# Fitting a minibinder to the loops of a putative metallo-hydrolase

How does a small protein grip a surface made almost entirely of loops? At this site on a putative metallo-hydrolase from Chlamydiota, prolines and other nonpolar side chains lay among charged groups and exposed backbone. A binder had to cover the greasy patches without stripping water from polar atoms and leaving them unpartnered.

The target sequence was: MIVKRFSTGPIDTNSYLLICPSSKSAVVIDMGQDSAKELSSYAKEHQLKLEKILLTHSHWDHIADISHLNIPVYIHQDDEANVINPGSDGLPLFIPIQGVKVDHHLKDGEMIEVGDLRIKVIHTPGHTPGGVCFYLEEQKILFSGDTLFQGAIGRMDLPTACPPLKMIESLKKLEALPQETIVYPGHGEKTTIKQEISNIHAMEKLLHKRTI

The starting design, a 93-residue minibinder, was: MDFSKVSEELIEKFLEAAADEIDKLLEQGFKPSEPYPYSYIKVGGLIIYAVLLPPKAVPKQKKKVSGRKDVRIVKVTSSKGEEYYFMVALVEE

This is the structural model for those sequences.
């Protein structure tokens, strides 16, 4: 298994290429501004078949280049509207984004296969209602989108955010993963569940105070 | 939607406050790690958003928003004299 990160666009949005080397099959995780050219060039150079786009959530900076690849698009139903009609989520479009149809609704606990790779969908509402993480249990890796970062969690003050209790429940799902799990976030550098465990507990307490 | 519906003085004050907040975060050793470092205000049924741009991104982003009446790029100087660029956008509330 190979993970390739592309940090692109004006706010350094991470897009990932998750590759099965034996089959040359790959999936794209998020589509940051200016990522499509880099993803396509890398796929061509390494003779990869890009099978689908897996979206962690529908914020503009994670869907910016989505119309540039003509391959199936997967997102949680609760975030679908902003993929079909970008700018409909209450946040502005800072750049023009062409909407696309959604080919598949991701569901909590769903398994997605890419060659020999098995990807578990974890529904993590909080930062957005349809936010998800992609977990590879065999490899102990997690694509966390904007739910968990190195040293931070996703913002809860945007119009798209859920009530704080939803984020607390989502963070508990991530906290329960093996501590050695490597976390590939939507922004910034990779981390591990072990490294973030005290931060997760601190944020859960802070969010709990907001619900009271 | 365009900026003629919003006071230029209001935008300037808003962005100066946003720039001052960024100065405070950087002094604390905090690098903006949210999906984008932004501020917003609500005025007269509108929401004004601002997203921080690194200087190296400004020329390309100016091209991408060229001709837009609802998005602009604004240079702002903080109270401490630090210069920042924001993408500023308008949305109906």
């Amino acid at each position: 298994m190979i993970v390739k990160r592309f940090s692109t666009g004006p706010i350094d949005t991470n897009s990932y290429l998750l590759i099965c080397p034996s089959s040359k099959s790959a999936v794209v995780i998020d589509m940051g501004q200016d990522s499509a050219k880099e993803l396509s060039s890398y796929a061509k150079e390494h003779q990869l078949k890009l099978e689908k786009i897996l979206l962690t959530h529908s914020h503009w900076d994670h869907i910016a280049d989505i119309s540039h690849l003509n391959i199936p698009v997967y997102i949680h139903q609760d975030d679908e509207a902003n993929v079909i009609n970008p700018g409909s989520d209450g946040l502005p479009l800072f750049i023009p984004i062409q909407g696309v149809k959604v080919d598949h609704h991701l569901k909590d606990g769903e398994m997605i296969e890419v060659g020999d790779l098995r990807i578990k969908v974890i529904h993590t509402p909080g930062h957005t209602p349809g936010g998800v993480c992609f977990y590879l249990e065999e490899q102990k890796i997690l694509f966390s989108g904007d739910t968990l970062f190195q040293g931070a969690i996703g913002r809860m003050d945007l119009p798209t955010a859920c009530p704080p209790l939803k984020m607390i429940e989502s963070l508990k799902k991530l906290e329960a993963l093996p501590q050695e799990t490597i976390v590939y976030p939507g922004h910034g550098e990779k981390t591990t569940i072990k490294q973030e465990i005290s931060n997760i507990h601190a944020m859960e307490k802070l969010l709990h105070k907001r619900t009271i | 939607m365009d900026f003629s519906k919003v006071s230029e003085e209001l935008i300037e004050k808003f962005l100066e406050a946003a720039a001052d907040e960024i100065d405070k975060l950087l002094e604390q050793g905090f690098k903006p790690s949210e999906p984008y470092p932004y501020s917003y205000i609500k005025v007269g049924g509108l929401i004004i958003y601002a997203v921080l741009l690194p200087p190296k991104a400004v020329p390309k982003q100016k091209k991408k928003v060229s001709g837009r009446k609802d998005v602009r790029i604004v240079k702002v100087t903080s109270s401490k004299g630090e210069e920042y660029y924001f993408m500023v956008a308008l949305v109906e509330e």

Structures and binding changes alike were computed predictions, with nothing measured in the lab. Each variant was made from the best design so far, and every replacement was in the binder.

## The polar contacts and their aromatic neighbours

With p.Tyr38Trp and p.Arg68Phe together, the predicted complex seemed far more loosely bound than the start. On the binder's first strand, Tyr38 had rested against target Arg155 and Leu158, its backbone hydrogen-bonded to that arginine. Binder loop residue Arg68 had bonded to the backbone of target Leu93, which a phenylalanine side chain cannot do. The variant could not be placed reliably, and the blame could not be divided between its replacements.

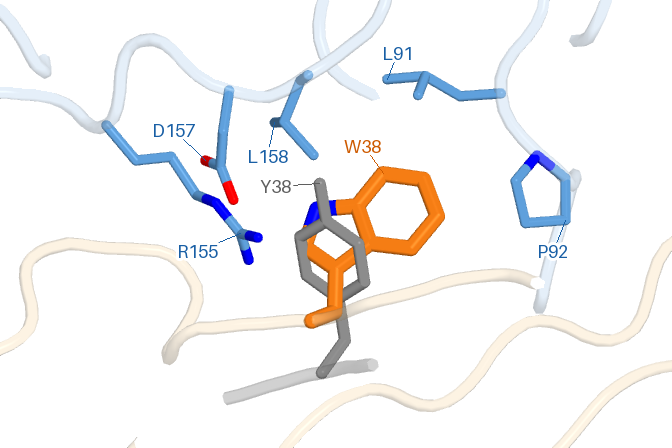
The p.Tyr38Trp replacement near target Arg155, Asp157 and Leu158, with the old side chain gray, the new one orange and target residues blue. Dashes in these pictures mark polar contacts in a single prediction; the discussion ignores those that don't recur across predictions.

Against the starting design, p.Tyr36Phe with p.Lys60Gln likely lost heavily on predicted binding. The binder's Tyr36, in a loop, had touched target Ile11, while Lys60 on its second helix had formed a salt bridge with target Asp34. The pair removed a hydroxyl and a positive charge, and with no dependable docking to inspect, either loss might have mattered.

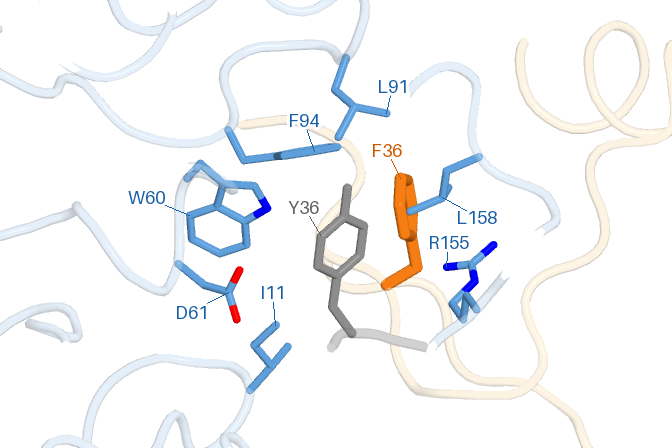
The p.Tyr36Phe replacement with target Ile11, Trp60 and Arg155.

According to the structural model, p.Arg68Tyr alone greatly decreased binding to the target, leaving the binder's position uncertain. Arginine offers hydrogen-bond donors at the end of a long, flexible arm. Since both aromatic replacements here accompanied large setbacks, a rigid ring may have been a poor way to reach the backbone of target Leu93.

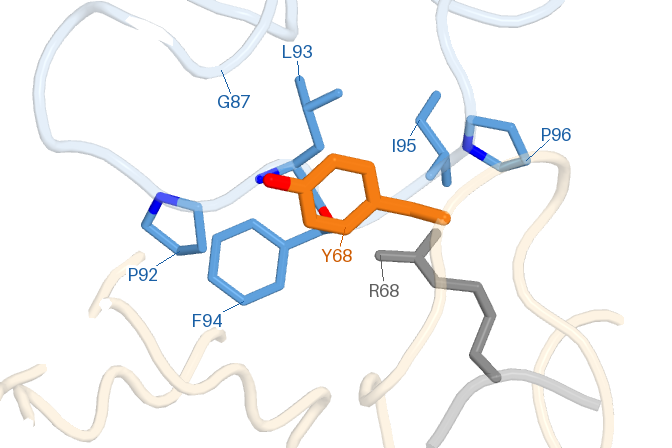
The p.Arg68Tyr variant laid onto the earlier pose, beside target Leu93, Phe94 and Ile95.

## The binder's sheet and its bordering loops

With p.Tyr49Leu, the modelled complex seemed much more loosely bound. Tyr49, on the binder's second strand, had lain against target Leu91 and Pro92, whereas the leucine variant found no convincing fit. Aromatic faces often stack well on proline rings, so being nonpolar was perhaps not enough here.

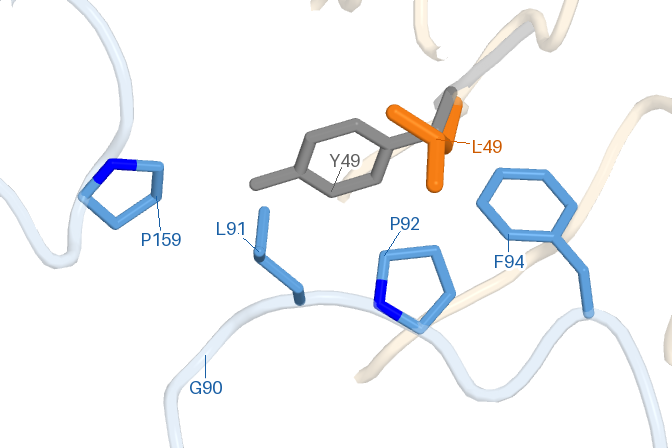
The p.Tyr49Leu variant overlaid on the earlier pose, near target Leu91, Pro92 and Pro159.

Against the best design so far, p.Val91Phe was predicted to lose on binding by a wide margin. The compact Val91, on the binder's fourth strand, had also met target Pro92. A phenyl ring may have crowded that junction, although the new arrangement was too uncertain to confirm a clash.

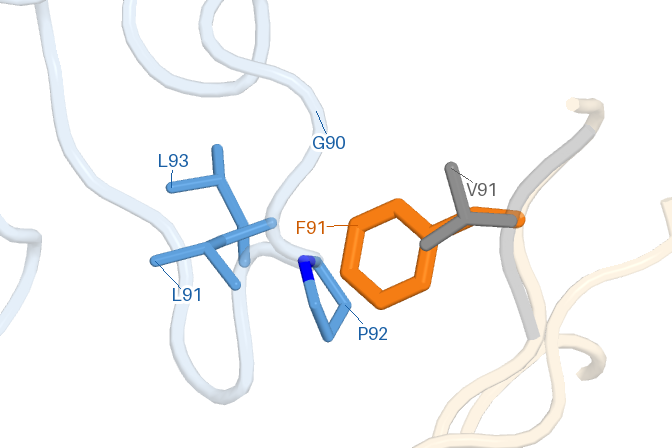
The p.Val91Phe variant laid onto the earlier pose, beside target Gly90 through Leu93.

In the model, p.Met87Leu decreased binding to the target. Met87, on the same binder strand, had leaned on target Phe94, and the variant gave no trustworthy contacts to compare. Methionine can bend around an aromatic ring in ways that the shorter, branched leucine cannot, which might explain the cost.

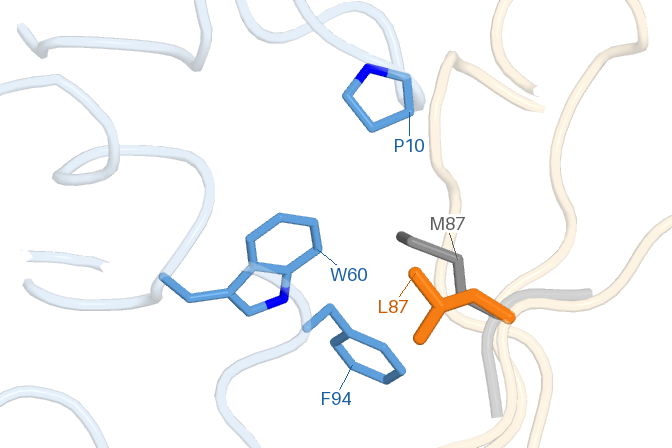
The p.Met87Leu variant superimposed on the earlier pose, with target Pro10, Trp60 and Phe94.

With p.Tyr49Lys and p.Val91Ile, the computed complex seemed far looser and had no well-defined arrangement. Both original binder residues had touched target Pro92. Lysine brought a charge toward that nonpolar patch and isoleucine added bulk, but their effects could not be separated.

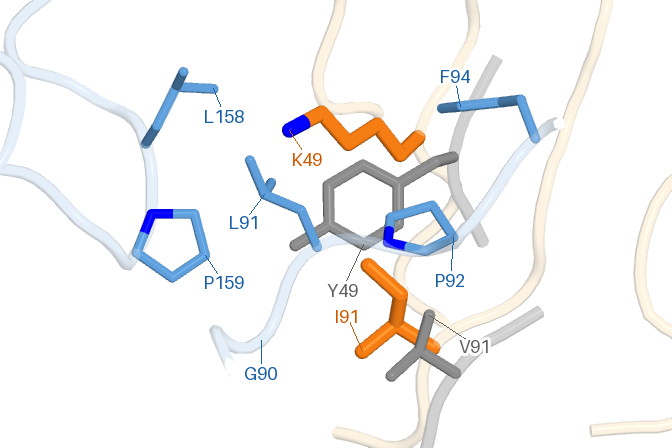
The p.Tyr49Lys and p.Val91Ile variant laid onto the earlier pose, near target Leu91, Pro92 and Phe94.

Against the best design so far, p.Ser33Gln with p.Lys42Glu likely tied on predicted binding. Neither binder position had held a steady contact. Afterward, Gln33 in the binder's loop merely grazed target Ile11 and Asp12, while Glu42 on its first strand remained unengaged, which may be why a charge reversal was tolerated. Binder Ala57 also lost touch with target Pro10. The pair was not kept.

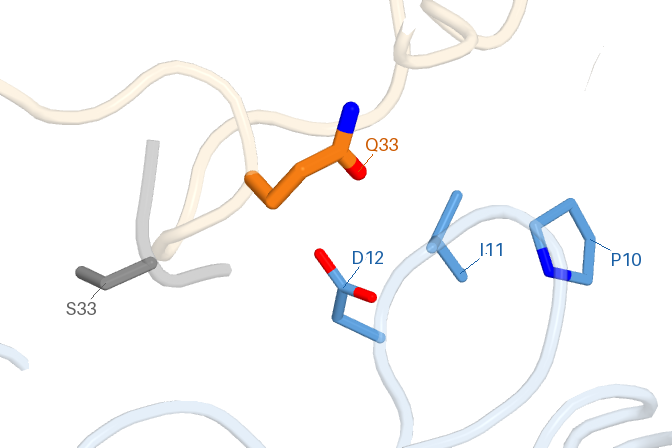
The p.Ser33Gln replacement near target Pro10, Ile11 and Asp12, with the old binder laid onto the new pose.

According to the prediction, p.Leu53Tyr sharply decreased binding. Binder loop residue Leu53 had nestled against target Pro10, and with tyrosine the binder could no longer be positioned with confidence. Binder Pro54, Ala57 and Gln61 had shared that same proline, so there may have been little room for a larger ring.

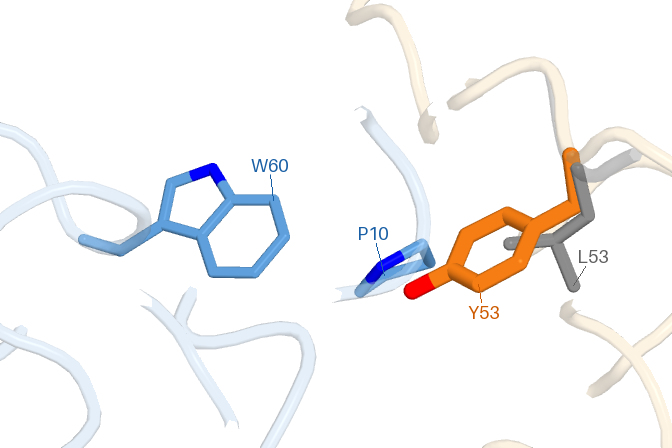
The p.Leu53Tyr variant overlaid on the earlier pose, with target Pro10 and Trp60.

With p.Tyr49Ser, the predicted complex seemed more loosely bound, and its geometry was unresolved. Serine kept a hydroxyl but gave up the ring that had covered target Leu91 and Pro92. Every variant lacking that ring had fallen behind, suggesting that it mattered, though the contacts did not explain why serine cost less than leucine. The starting design still stood.

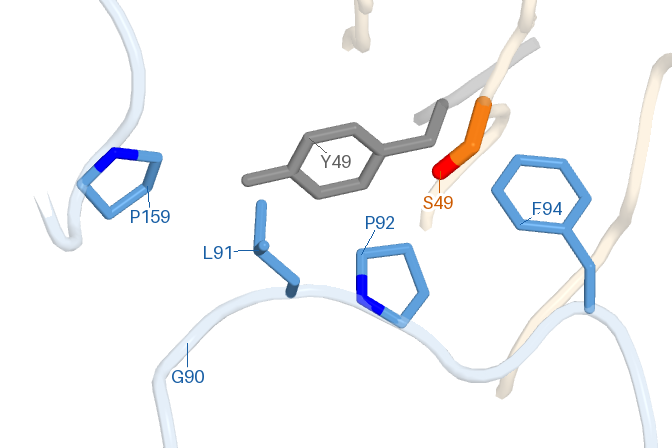
The p.Tyr49Ser replacement beside target Leu91, Pro92 and Pro159.

## Around target Pro10 and Asp12

Against the starting design, p.Glu34Pro likely won on predicted binding, and it was carried forward. Glu34, in a binder loop, had made no lasting contact. The proline settled against target Asp12 and His187, and binder Tyr36 gained a hydrogen bond to that aspartate. Proline may have stiffened the loop in a useful shape, and removing a negative charge near an acidic target residue may also have helped.

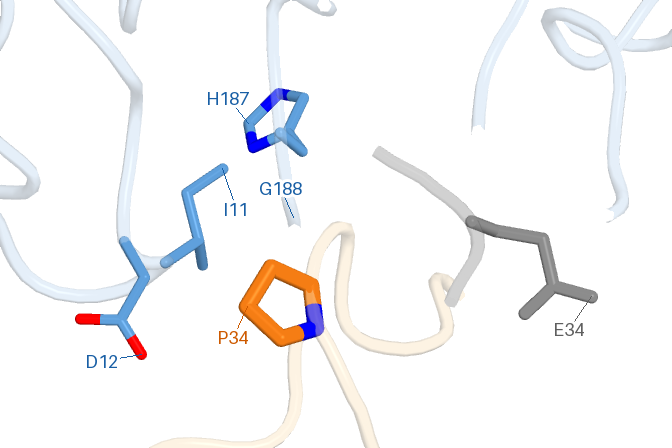
The p.Glu34Pro replacement near target Asp12 and His187, with the old binder laid onto the new pose.

According to the structural model, p.Gln61Met increased binding further, and it too was kept. Gln61, on the binder's second helix, had touched target Pro10 and hydrogen-bonded to target Gln33. Methionine retained the proline contact, gave up the bond and reached target Ile95. Meanwhile, binder Lys56 gained a salt bridge to target Asp12, and binder Lys64 lost its bridge to target Asp34. A flexible nonpolar chain spanning these greasy residues apparently suited the spot better than an amide.

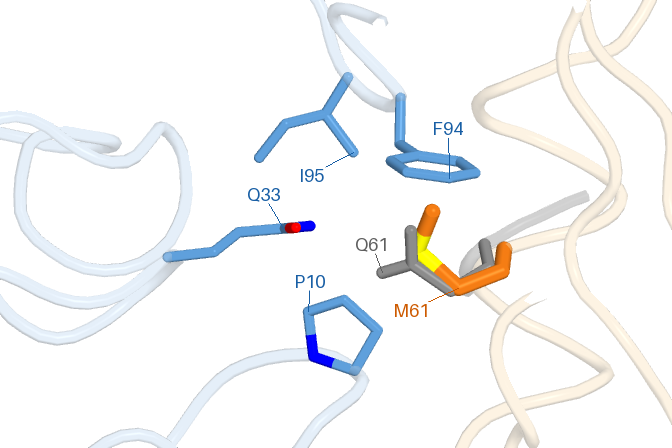
The p.Gln61Met replacement among target Pro10, Gln33, Phe94 and Ile95.

With p.Pro54Val and p.Ala89Gly, the modelled complex seemed more tightly bound, and both joined the best design so far. Binder loop residue Pro54 had contacted only target Pro10. Valine extended across target Pro10, Ile11 and Asp12 and made a backbone-to-backbone hydrogen bond with Pro10, plausibly because it supplied the amide hydrogen that proline lacks.

On the binder's fourth strand, Ala89 had pressed against target Pro92 and Phe94, which glycine only skimmed. Elsewhere, binder Pro35 shifted from target His187 to Arg155, and target Asp12 lost its contact with binder Pro34 and its bond to binder Tyr36. The new backbone bond was an attractive explanation for the gain, but neither replacement was tested alone.

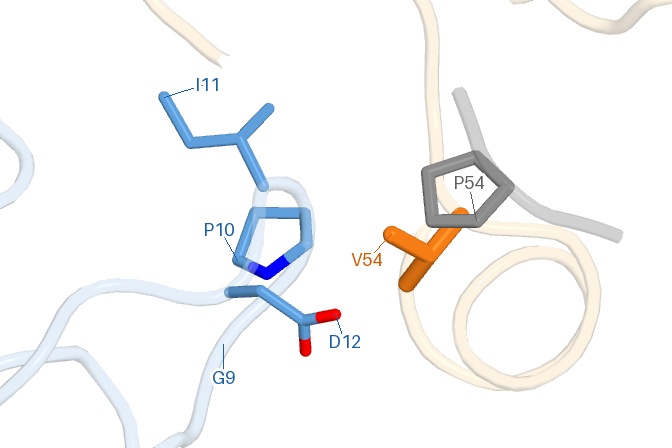
The p.Pro54Val replacement alongside target Gly9 through Asp12.

## The loop facing target Arg155

Against the best design so far, p.Pro35Asn likely lost on computed binding. By then, binder Pro35 lay against target Phe149 and Arg155, with its backbone hydrogen-bonded to the arginine. Asparagine met target His187 instead, while binder Pro34 let go of that histidine. Binder Tyr38 lost both a hydrogen bond to target Trp60 and its packing against target Arg155. New contacts from binder Tyr40, Tyr49 and Arg68, to target Asp157, Leu158 and the Phe94 backbone respectively, evidently did not compensate.

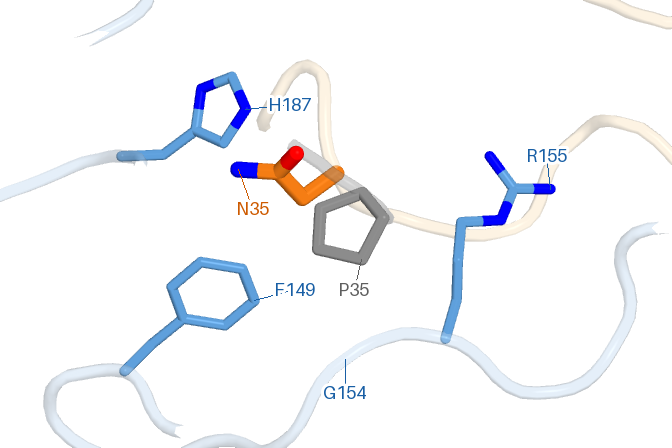
The p.Pro35Asn replacement near target Phe149, Arg155 and His187.

In the model, p.Pro35Glu also decreased binding. Glutamate might have been expected to pair with target Arg155, yet it kept only the contact with target Phe149. Binder Tyr38 lost its bond to target Trp60 and its whole hold on target Arg155, although binder Arg68 again bonded to the backbone of target Phe94. Both replacements thus disturbed a nearby tyrosine, suggesting that proline held the loop in shape for its neighbours. It stayed.

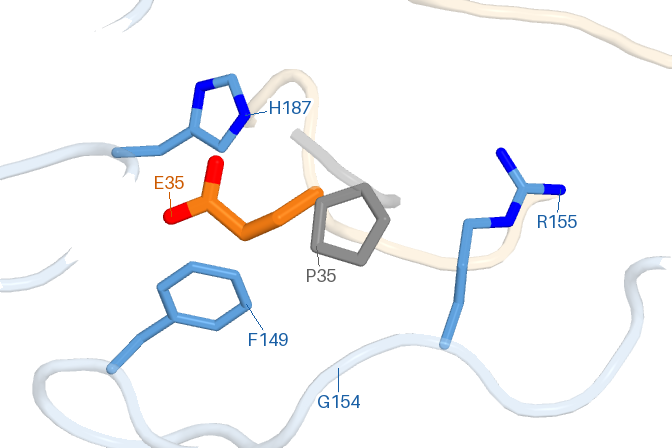
The p.Pro35Glu replacement with target Phe149, Gly154, Arg155 and His187.

## Further positions on strand, loop and helix

With p.Leu90Val, the predicted complex seemed about as tightly bound, and leucine was retained. Either side chain, on the binder's fourth strand, only brushed target Pro92. Side chains alternate faces along a strand, so with binder Val91 facing the target, this one probably pointed mostly away.

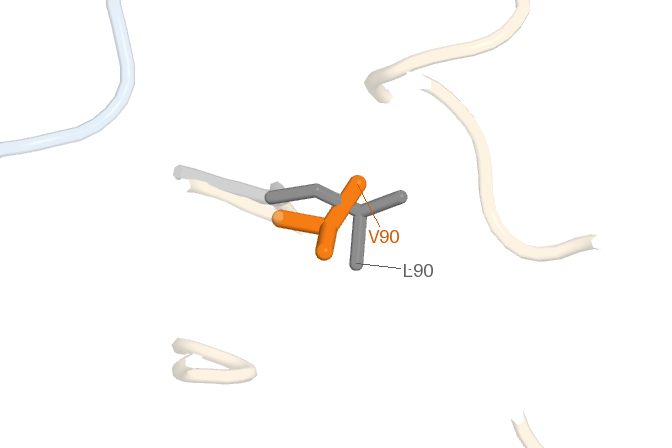
The p.Leu90Val replacement, with no target residue close enough to be drawn.

Against the best design so far, p.Tyr36Leu likely tied on modelled binding and was not adopted. At this stage binder Tyr36 made only glancing contact with target Arg155, and leucine made no steady contact at all. The ring apparently had little left to contribute. Because the design had since changed, this could not settle which replacement had hurt the earlier pairing of p.Tyr36Phe with p.Lys60Gln.

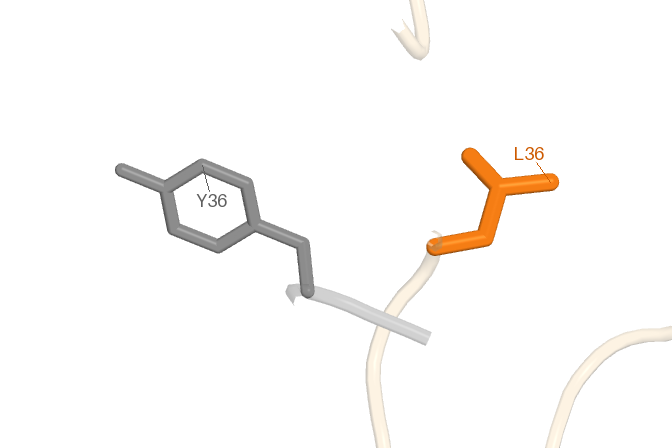
The p.Tyr36Leu replacement, with the old binder laid onto the new pose and no target residue near enough to draw.

According to the structural model, p.Lys64Leu left binding essentially unaffected. Lys64, on the binder's second helix, had rested against target Gln33, whereas leucine met target Ile95 and Pro96. The exchange of contacts seemed roughly even, and the lysine remained.

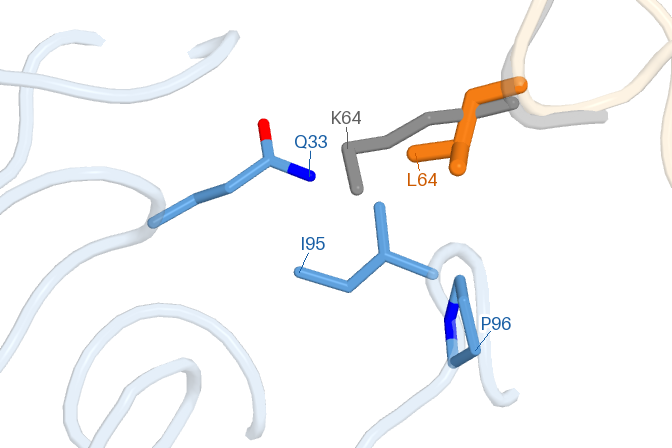
The p.Lys64Leu replacement beside target Gln33, Ile95 and Pro96.

## The whole interface

The best design overall carried p.Glu34Pro, p.Pro54Val, p.Gln61Met and p.Ala89Gly. Its predicted binding was far better than that of the start, and its interface was modelled with confidence.

Its sequence was: MDFSKVSEELIEKFLEAAADEIDKLLEQGFKPSPPYPYSYIKVGGLIIYAVLLVPKAVPKMKKKVSGRKDVRIVKVTSSKGEEYYFMVGLVEE

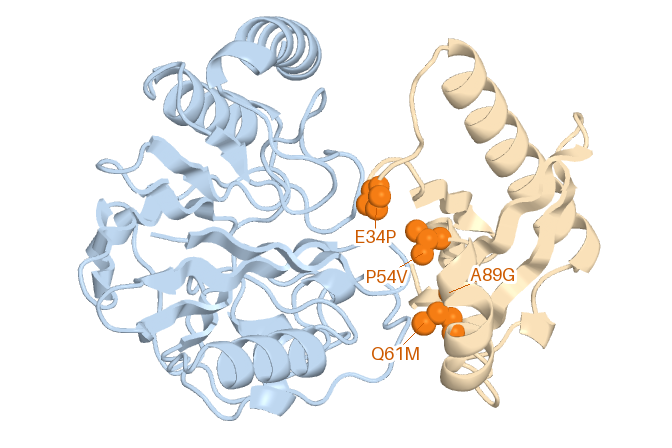
The whole final complex, with the target pale blue, the binder pale orange and side chains that differ from the start as orange spheres.

So what did this target want from a binder? Over target Leu91, Pro92 and Phe94, the predictions favored closely fitted side chains on the binder's sheet: an aromatic Tyr49, a flexible Met87 and a compact Val91. Around target Pro10, they favored a moderately sized binder Leu53 and a nonpolar Met61 long enough to reach target Ile95. Binder Val54, with its backbone donor, was favored in company with Gly89.

Facing target His187, Phe149 and Arg155, the predictions favored prolines at binder positions 34 and 35, with binder Tyr38 engaging target Trp60, Arg155 and Leu158. The favored design also preserved polar links from binder Arg68 to the backbone of target Leu93 and from binder Lys60 to target Asp34, although binder Tyr38 and Lys60 were never replaced alone.

In the binder, the predictions argued against aromatic rings at 53, 68 and 91, leucine at 87, removal of the ring at 49, and asparagine or glutamate at 35, while tolerating leucine at 36 or 64 and valine at 90. They favored nonpolar side chains where the shape matched, together with partners for the target's exposed backbone.